Target, the archaeal cation transport regulator ChaB (possibly a single domain of it): MPWNSTEDLPEDIRTNLPSKAQEIFLNAFNSAWTGPCKDKASERDPCAFQRAWDAVKNLYRQEGDNWVSKDSITACPVSYS

Starting design, a 74-residue minibinder: NEYLDRIARRNLRRLRRKARKNPGRPAVTIMVRDGKYLFSLMLDKETDRVAIIPLLGPGAKPGEYHVVEAKDLQ

Folding the sequences together gives this model.
């Protein structure tokens, strides 16, 4: 079922993703759920869930329990080795 | 398949406990680490199915996920 706002997202997603990533997740989930996943029957939600994670992973990476924007990562490089 | 089923089986109790603590939610999720892998597991309460989504690791490919019925994990 499509979600109306980021408040409808699973708790793990709301606590692990920053607000912008939650919006990306929500929009990608709803878009996939109404489009490419609509004919998946009982797998409609898992299909949309995976596609939403794919959208987030394109722009964010995990650090510990949180996800951070890949753009902000380049602002703090580690030493060359 | 057998590895992903094992991941789901090992965490089914956690998923069902979380589902009981969240009676208004149609599904619950947890994140699970196993070595180099990170998974998102989702239990759909109405269908009693677990989706296993590899987020990180050697086999984590876009668009790939695994679904299993919880009754098959015993």

The site on ChaB is mostly helical. Pro46, Phe49 and Trp53 offer a nonpolar surface, bordered by acidic residues (Glu11, Asp12, Glu43, Asp45, Asp54, Asp65) and by Lys57. The starting binder meets it mainly with its strands: binder Met42, Ala51 and Ile53 lie around target Pro46 and Phe49, while binder Met31 and Leu55 rest against target Trp53. From the binder's first helix, Lys18 forms a salt bridge with target Asp12.

All structures and binding effects here are inferred by computation, and none is measured. Each design makes substitutions in the incumbent, the best binder so far.

## Design 1

Ile53→Phe, in the binder's third strand, makes predicted binding much stronger. The isoleucine lies against target Phe49 and Gln50, and the phenylalanine keeps those contacts while extending to Pro46. The broader ring probably covers this nonpolar stretch of helix more completely. Elsewhere, binder Lys18 switches its salt bridge from target Asp12 to Glu11, and binder Val67 leaves target Pro46. This design becomes the incumbent.

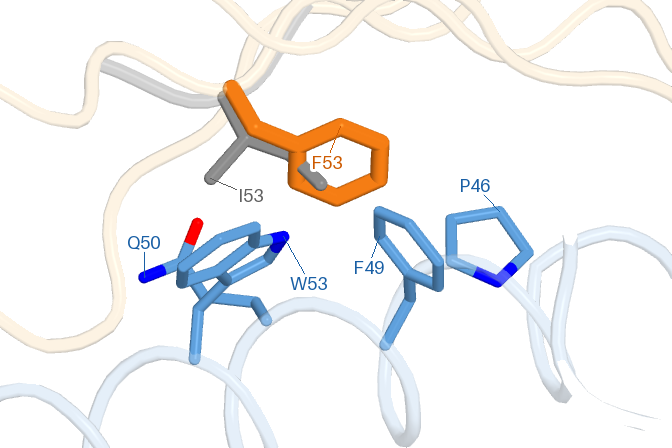
Binder Ile53→Phe, with the old side chain in gray, the new one in orange, and target Pro46, Phe49, Gln50 and Trp53 in blue. Each close-up shows one of several predicted models, with close polar atoms joined by dashes; the text counts only contacts that most of the models share.

## Design 2

With Thr29→Trp in the first strand and Ala60→Tyr in a loop, the modelled interface deteriorates sharply. Tryptophan retains the threonine's contacts with target Pro10 and Phe49 but not its hydrogen bond to Asp12, and the binder's Lys18 salt bridge disappears. Where alanine only grazes target Lys57, tyrosine leans on it and hydrogen-bonds to Asp54. The polar losses may outweigh that gain, though either substitution could be responsible. Neither is kept.

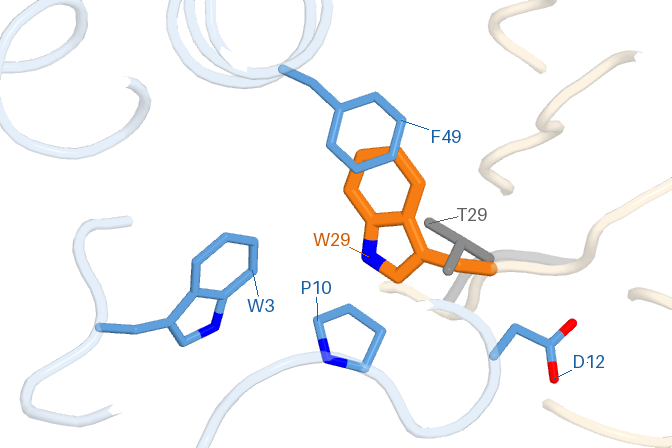
Binder Thr29→Trp beside target Trp3, Pro10, Asp12 and Phe49.

## Design 3

Met31→Glu and Leu38→Lys, in the first and second strands, give a far poorer predicted binder. Methionine rests on target Asn16 and Trp53, whereas glutamate ends up near the like charge of Asp65. The new lysine contacts target Gln62, which leucine only brushes. The whole binder shifts, and its Thr29 leaves target Pro10 and Phe49. Lost nonpolar contact and charge repulsion are plausible causes. The incumbent stands.

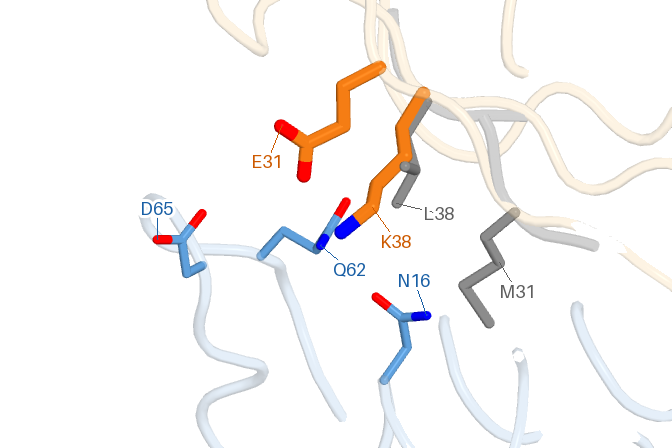
Binder Met31→Glu and Leu38→Lys near target Asn16, Gln62 and Asp65, with the old binder laid onto the new pose.

## Design 4

Arg25→Lys, in a loop, is paired with Phe53→Ile, and the design is predicted to bind much more weakly. Lysine lacks the arginine's hydrogen bond to the backbone of target Asp8, and isoleucine falls short of target Pro46. Binder Lys18 also loses its salt bridge to target Glu11. Design 1 points to the missing ring as the likelier cause, although this pair does not separate the effects. Both are discarded.

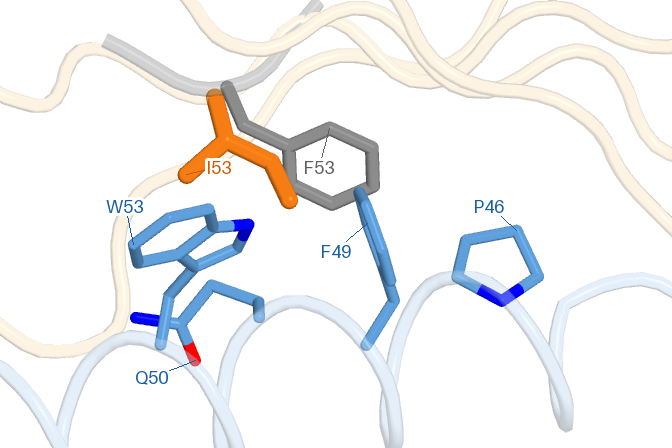
Binder Phe53→Ile with target Pro46, Phe49, Gln50 and Trp53.

## Design 5

Leu55→Asp, in the third strand, is predicted to be very harmful. Aspartate keeps the backbone hydrogen bond to target Lys57 and adds a salt bridge with it, but gives up the leucine's contact with target Trp53. Binder Arg25 and Thr29 lose contacts too. A salt bridge competing with water probably cannot repay the loss of a hydrophobic partner for the tryptophan. Leucine stays.

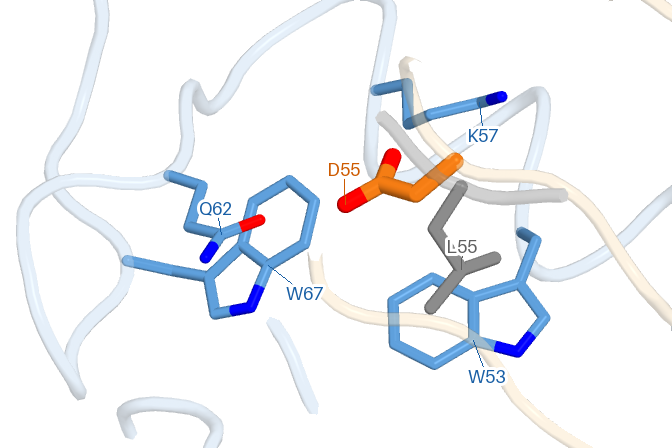
Binder Leu55→Asp among target Trp53, Lys57, Gln62 and Trp67.

## Design 6

After Arg25→Gln and Phe53→Trp, predicted binding is far weaker. No reliable bound arrangement emerges, so there are no new contacts to compare with the old. Tryptophan may be too bulky for the space by target Pro46, Phe49 and Gln50, or the loop may miss its arginine, which bonds to the backbone of target Asp8. The incumbent is unchanged.

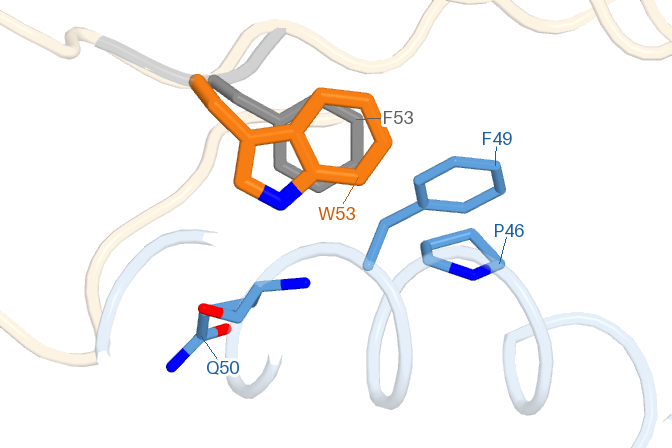
Binder Phe53→Trp with target Pro46, Phe49 and Gln50.

## Design 7

Arg25→Glu alone yields a much poorer predicted binder. Again the binder cannot be placed with confidence, so any explanation rests on the incumbent's structure. There the arginine reaches target Asp8, in a segment that also carries Glu7, Glu11 and Asp12. A negative side chain would plausibly be repelled from this acidic patch. Arginine is retained.

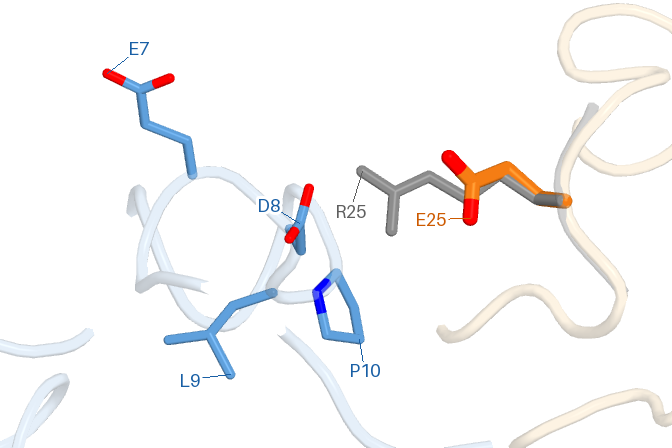
Binder Arg25→Glu near target Glu7, Asp8, Leu9 and Pro10, with the variant laid onto the earlier design's pose.

## Design 8

Met31→Phe together with Leu55→Phe makes the modelled interface deteriorate severely. In the incumbent, both positions touch target Trp53, but the variant has no trustworthy placement to inspect. A pair of rigid rings may crowd a surface that aliphatic side chains fit, although no contacts are available to confirm this. Neither substitution goes forward.

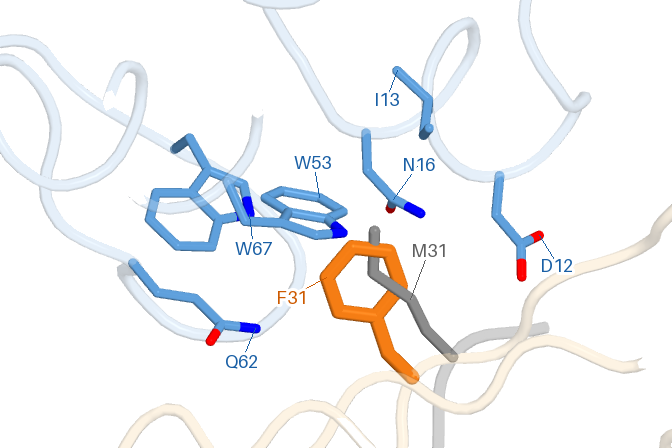
Binder Met31→Phe with target Asp12, Ile13, Asn16, Trp53, Gln62 and Trp67.

## Design 9

The loop substitutions Arg25→Lys and Lys61→Leu are predicted to be harmless, leaving binding about the same. Binder Lys25 gives up the bond to target Asp8 and finds no steady partner, while binder position 61 only skims target Gln50 before and after. Other contacts are exchanged, with binder Arg33 gaining a salt bridge to target Asp65 and binder Leu55 losing its backbone bond to target Lys57. Read alongside design 7, this suggests that charge at position 25 matters more than the particular hydrogen bond. With no clear gain, the incumbent stays.

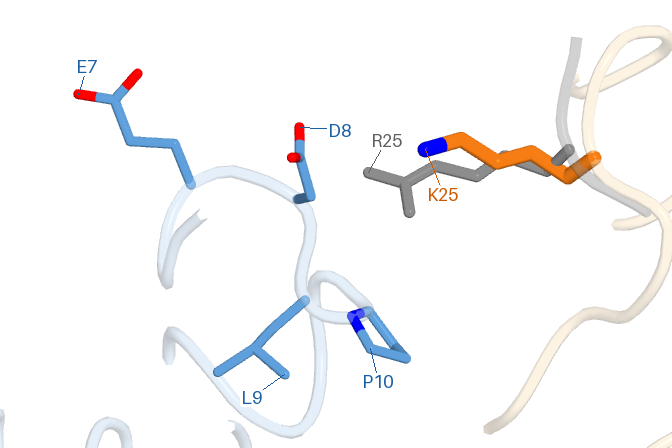
Binder Arg25→Lys beside target Glu7, Asp8, Leu9 and Pro10.

## Design 10

With Lys18→Asp, in the first helix, the binder is predicted to bind far more weakly. The salt bridge to target Glu11 is gone, and aspartate makes no lasting contact in its place. Binder Thr29 also loses its hydrogen bond to target Asp12. As in design 7, reversing a positive charge opposite the target's acidic edge appears costly. Lysine is kept.

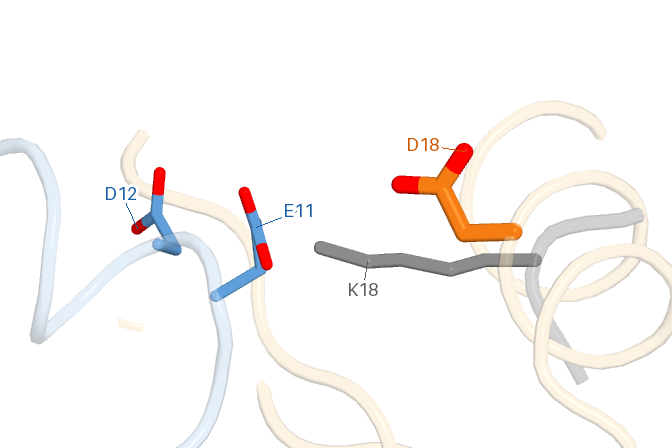
Binder Lys18→Asp with target Glu11 and Asp12.

## Design 11

With Ala51→Tyr in the third strand and Glu64→Ser in a loop, the modelled interface improves. Alanine touches only target Pro46, while tyrosine also lies along Glu43 and hydrogen-bonds to it. A ring tipped with a hydroxyl seems suited to this boundary between nonpolar and acidic surface. Binder position 64 hardly meets target Gln50 in either form, but removing a negative charge could help against so acidic a site, so the credit cannot be assigned.

Elsewhere, binder Arg33 gains bonds to target Gly64 and Asp65, and binder Arg49 loses its hydrogen bond to target Ser42. Both substitutions enter the new incumbent.

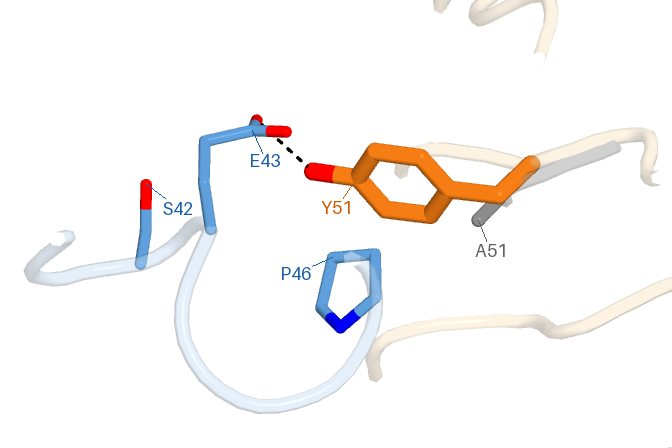
Binder Ala51→Tyr beside target Ser42, Glu43 and Pro46.

## Design 12

Met42→Gln, in the second strand, and Tyr51→Phe leave predicted binding much weaker. Glutamine keeps the methionine's contact with target Phe49 but loses Pro46. Phenylalanine still lies against target Glu43 and Pro46, yet has no hydroxyl for the hydrogen bond. Reduced nonpolar coverage and the missing bond may both contribute. The pair is dropped.

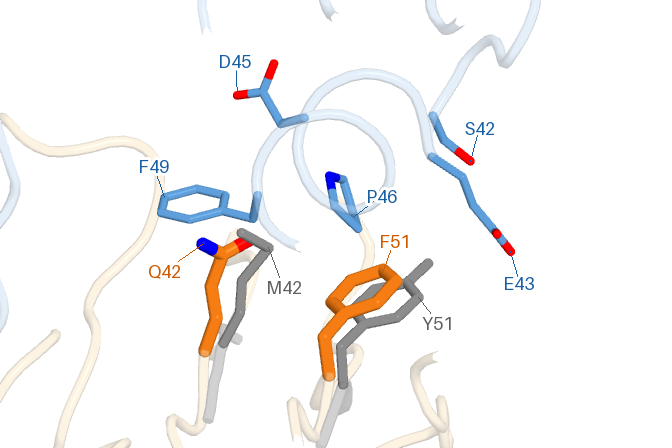
Binder Tyr51→Phe and Met42→Gln with target Ser42, Glu43, Asp45, Pro46 and Phe49.

## Design 13

Phe53→Ile, now on its own, is predicted to be strongly harmful. Isoleucine again reaches target Phe49 and Gln50 but not Pro46, and nearby binder Tyr51 loses its hydrogen bond to target Glu43. This isolates the phenylalanine's contribution in a second background and suggests that the ring also helps seat its neighbour. Phenylalanine remains.

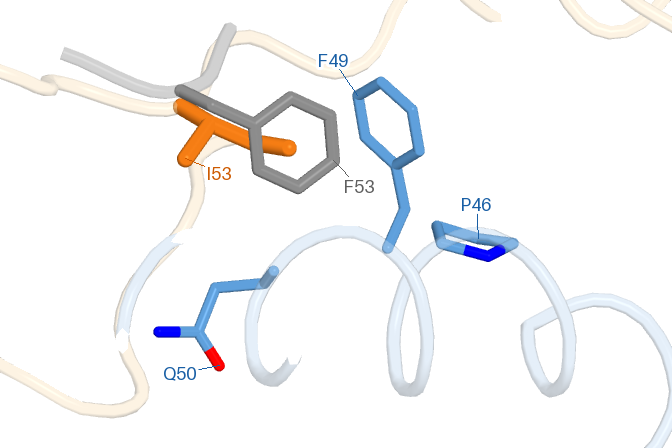
Binder Phe53→Ile against target Pro46, Phe49 and Gln50.

## Design 14

Arg33→Ala, in the first strand, produces a poorer predicted binder. Arginine hydrogen-bonds to target Gln62 and the backbone of Gly64, and forms a salt bridge with Asp65. Alanine sustains none of these, and binder Leu38 also slips from target Gln62. A long, positive hydrogen-bond donor seems to secure this end of the site, and the incumbent keeps it.

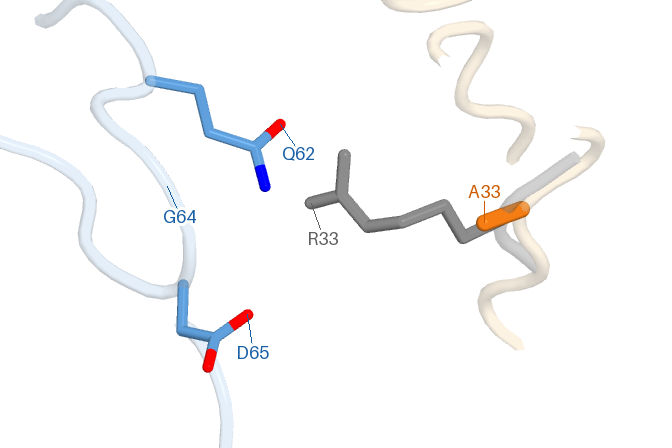
Binder Arg33→Ala near target Gln62, Gly64 and Asp65.

## Design 15

The design carrying Met31→Phe and Ala60→Gly is predicted to bind more weakly. Phenylalanine keeps the methionine's contacts with target Asn16 and Trp53 and adds Asp12 and Ile13, while glycine loses a glancing contact with target Lys57. However, binder Arg33, Leu38 and Met42 lose interactions with target Gln62, Trp67 and Pro46, respectively. The ring may gain its contacts at their expense, or glycine may loosen the loop. Neither is adopted.

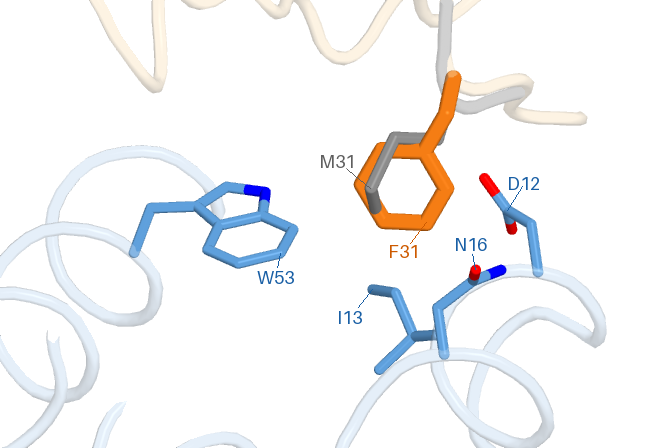
Binder Met31→Phe among target Asp12, Ile13, Asn16 and Trp53.

## Design 16

Arg25→His and Tyr65→Asn, both in loops, cause the modelled interface to deteriorate. Histidine loses the bond to target Asp8 and has no stable replacement. Tyrosine hydrogen-bonds to target Glu43 and covers Pro46 and Gln50, whereas asparagine offers only a hydrogen bond to Gln50. New backbone bonds elsewhere to target Lys57 apparently do not compensate for the lost ring, the largely neutral histidine, or both. The incumbent holds.

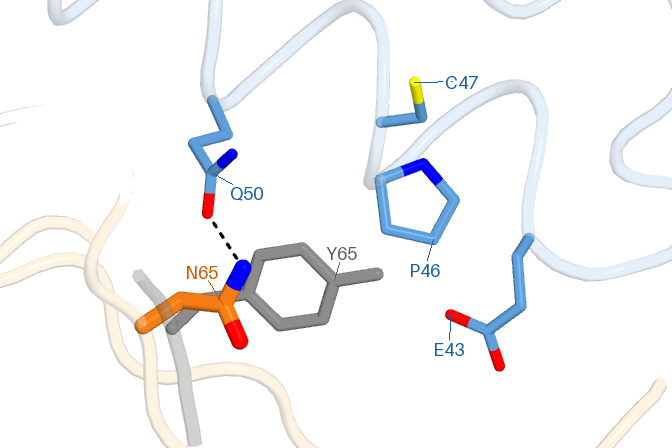
Binder Tyr65→Asn with target Glu43, Pro46, Cys47 and Gln50.

## Design 17

With Ser40→Phe in the second strand and Pro62→Ser in a loop, the binder is predicted to bind more tightly. Binder Ser40 touches only target Trp53, while phenylalanine spans Ile13, Phe49 and Trp53, probably filling a hydrophobic space that serine leaves open. Binder position 62 goes from skimming target Gln50 and Asp54 to having no steady contact. Binder Arg25 also gains a salt bridge with target Glu11. The ring is the more evident explanation, but it is not tested alone. Both substitutions are carried forward.

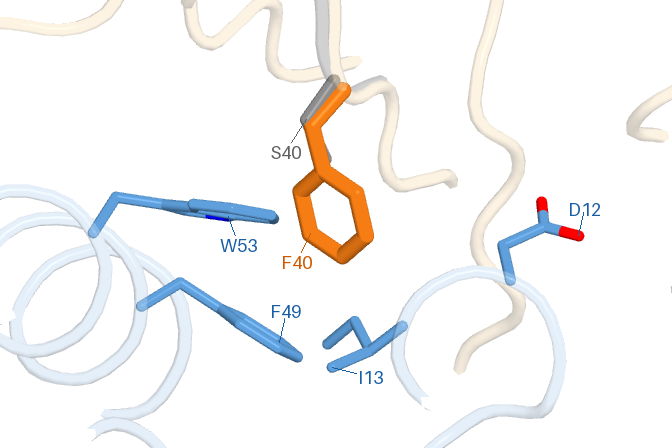
Binder Ser40→Phe among target Asp12, Ile13, Phe49 and Trp53.

## The resulting binder

The best design overall is design 17: NEYLDRIARRNLRRLRRKARKNPGRPAVTIMVRDGKYLFFLMLDKETDRVYIFPLLGPGAKSGSYHVVEAKDLQ

It carries Ser40→Phe, Ala51→Tyr, Ile53→Phe, Pro62→Ser and Glu64→Ser. Its predicted binding is much stronger than that of the starting design, and its interface is modelled with confidence.

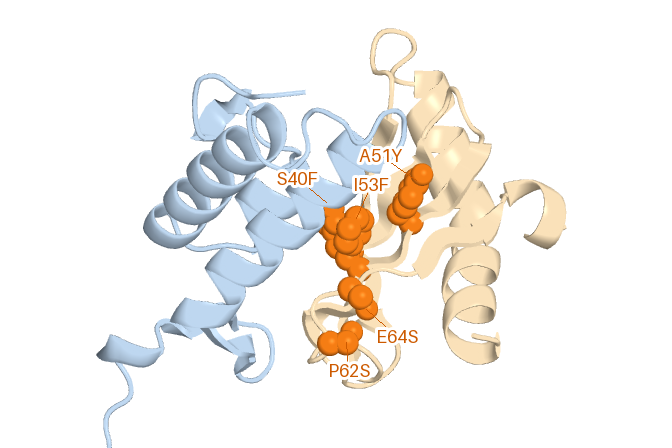
The whole final complex, with the target in pale blue, the binder in pale orange and the side chains that differ from the start as orange spheres.

## What ChaB wants from a binder

The predictions favor a hydrophobic strand surface laid across target Pro46, Phe49 and Trp53. Phenylalanine at binder position 53 has the firmest support, and Leu55 is strongly preferred to aspartate. Binder Phe40, Met31 and Met42 complete this surface, though their evidence comes from paired substitutions. Where target Pro46 meets Glu43, tyrosines at binder positions 51 and 65 appear suitable, each supplying a ring and a hydrogen bond.

Around that centre, the predictions favor positive side chains: binder Lys18 and an arginine or lysine at position 25 toward the acidic segment around target Glu11, and binder Arg33 toward target Asp65.

They argue against acidic residues at binder positions 18, 25 and 55, and probably 31, and against shortening Arg33 to alanine. Extra bulk also calls for care, since designs with tryptophan at 29 or 53, or phenylalanine at 31 or 55, are all poorer predicted binders, albeit with a second substitution in each. An aromatic ring seems to help where it fills open nonpolar space and leaves the surrounding contacts largely intact.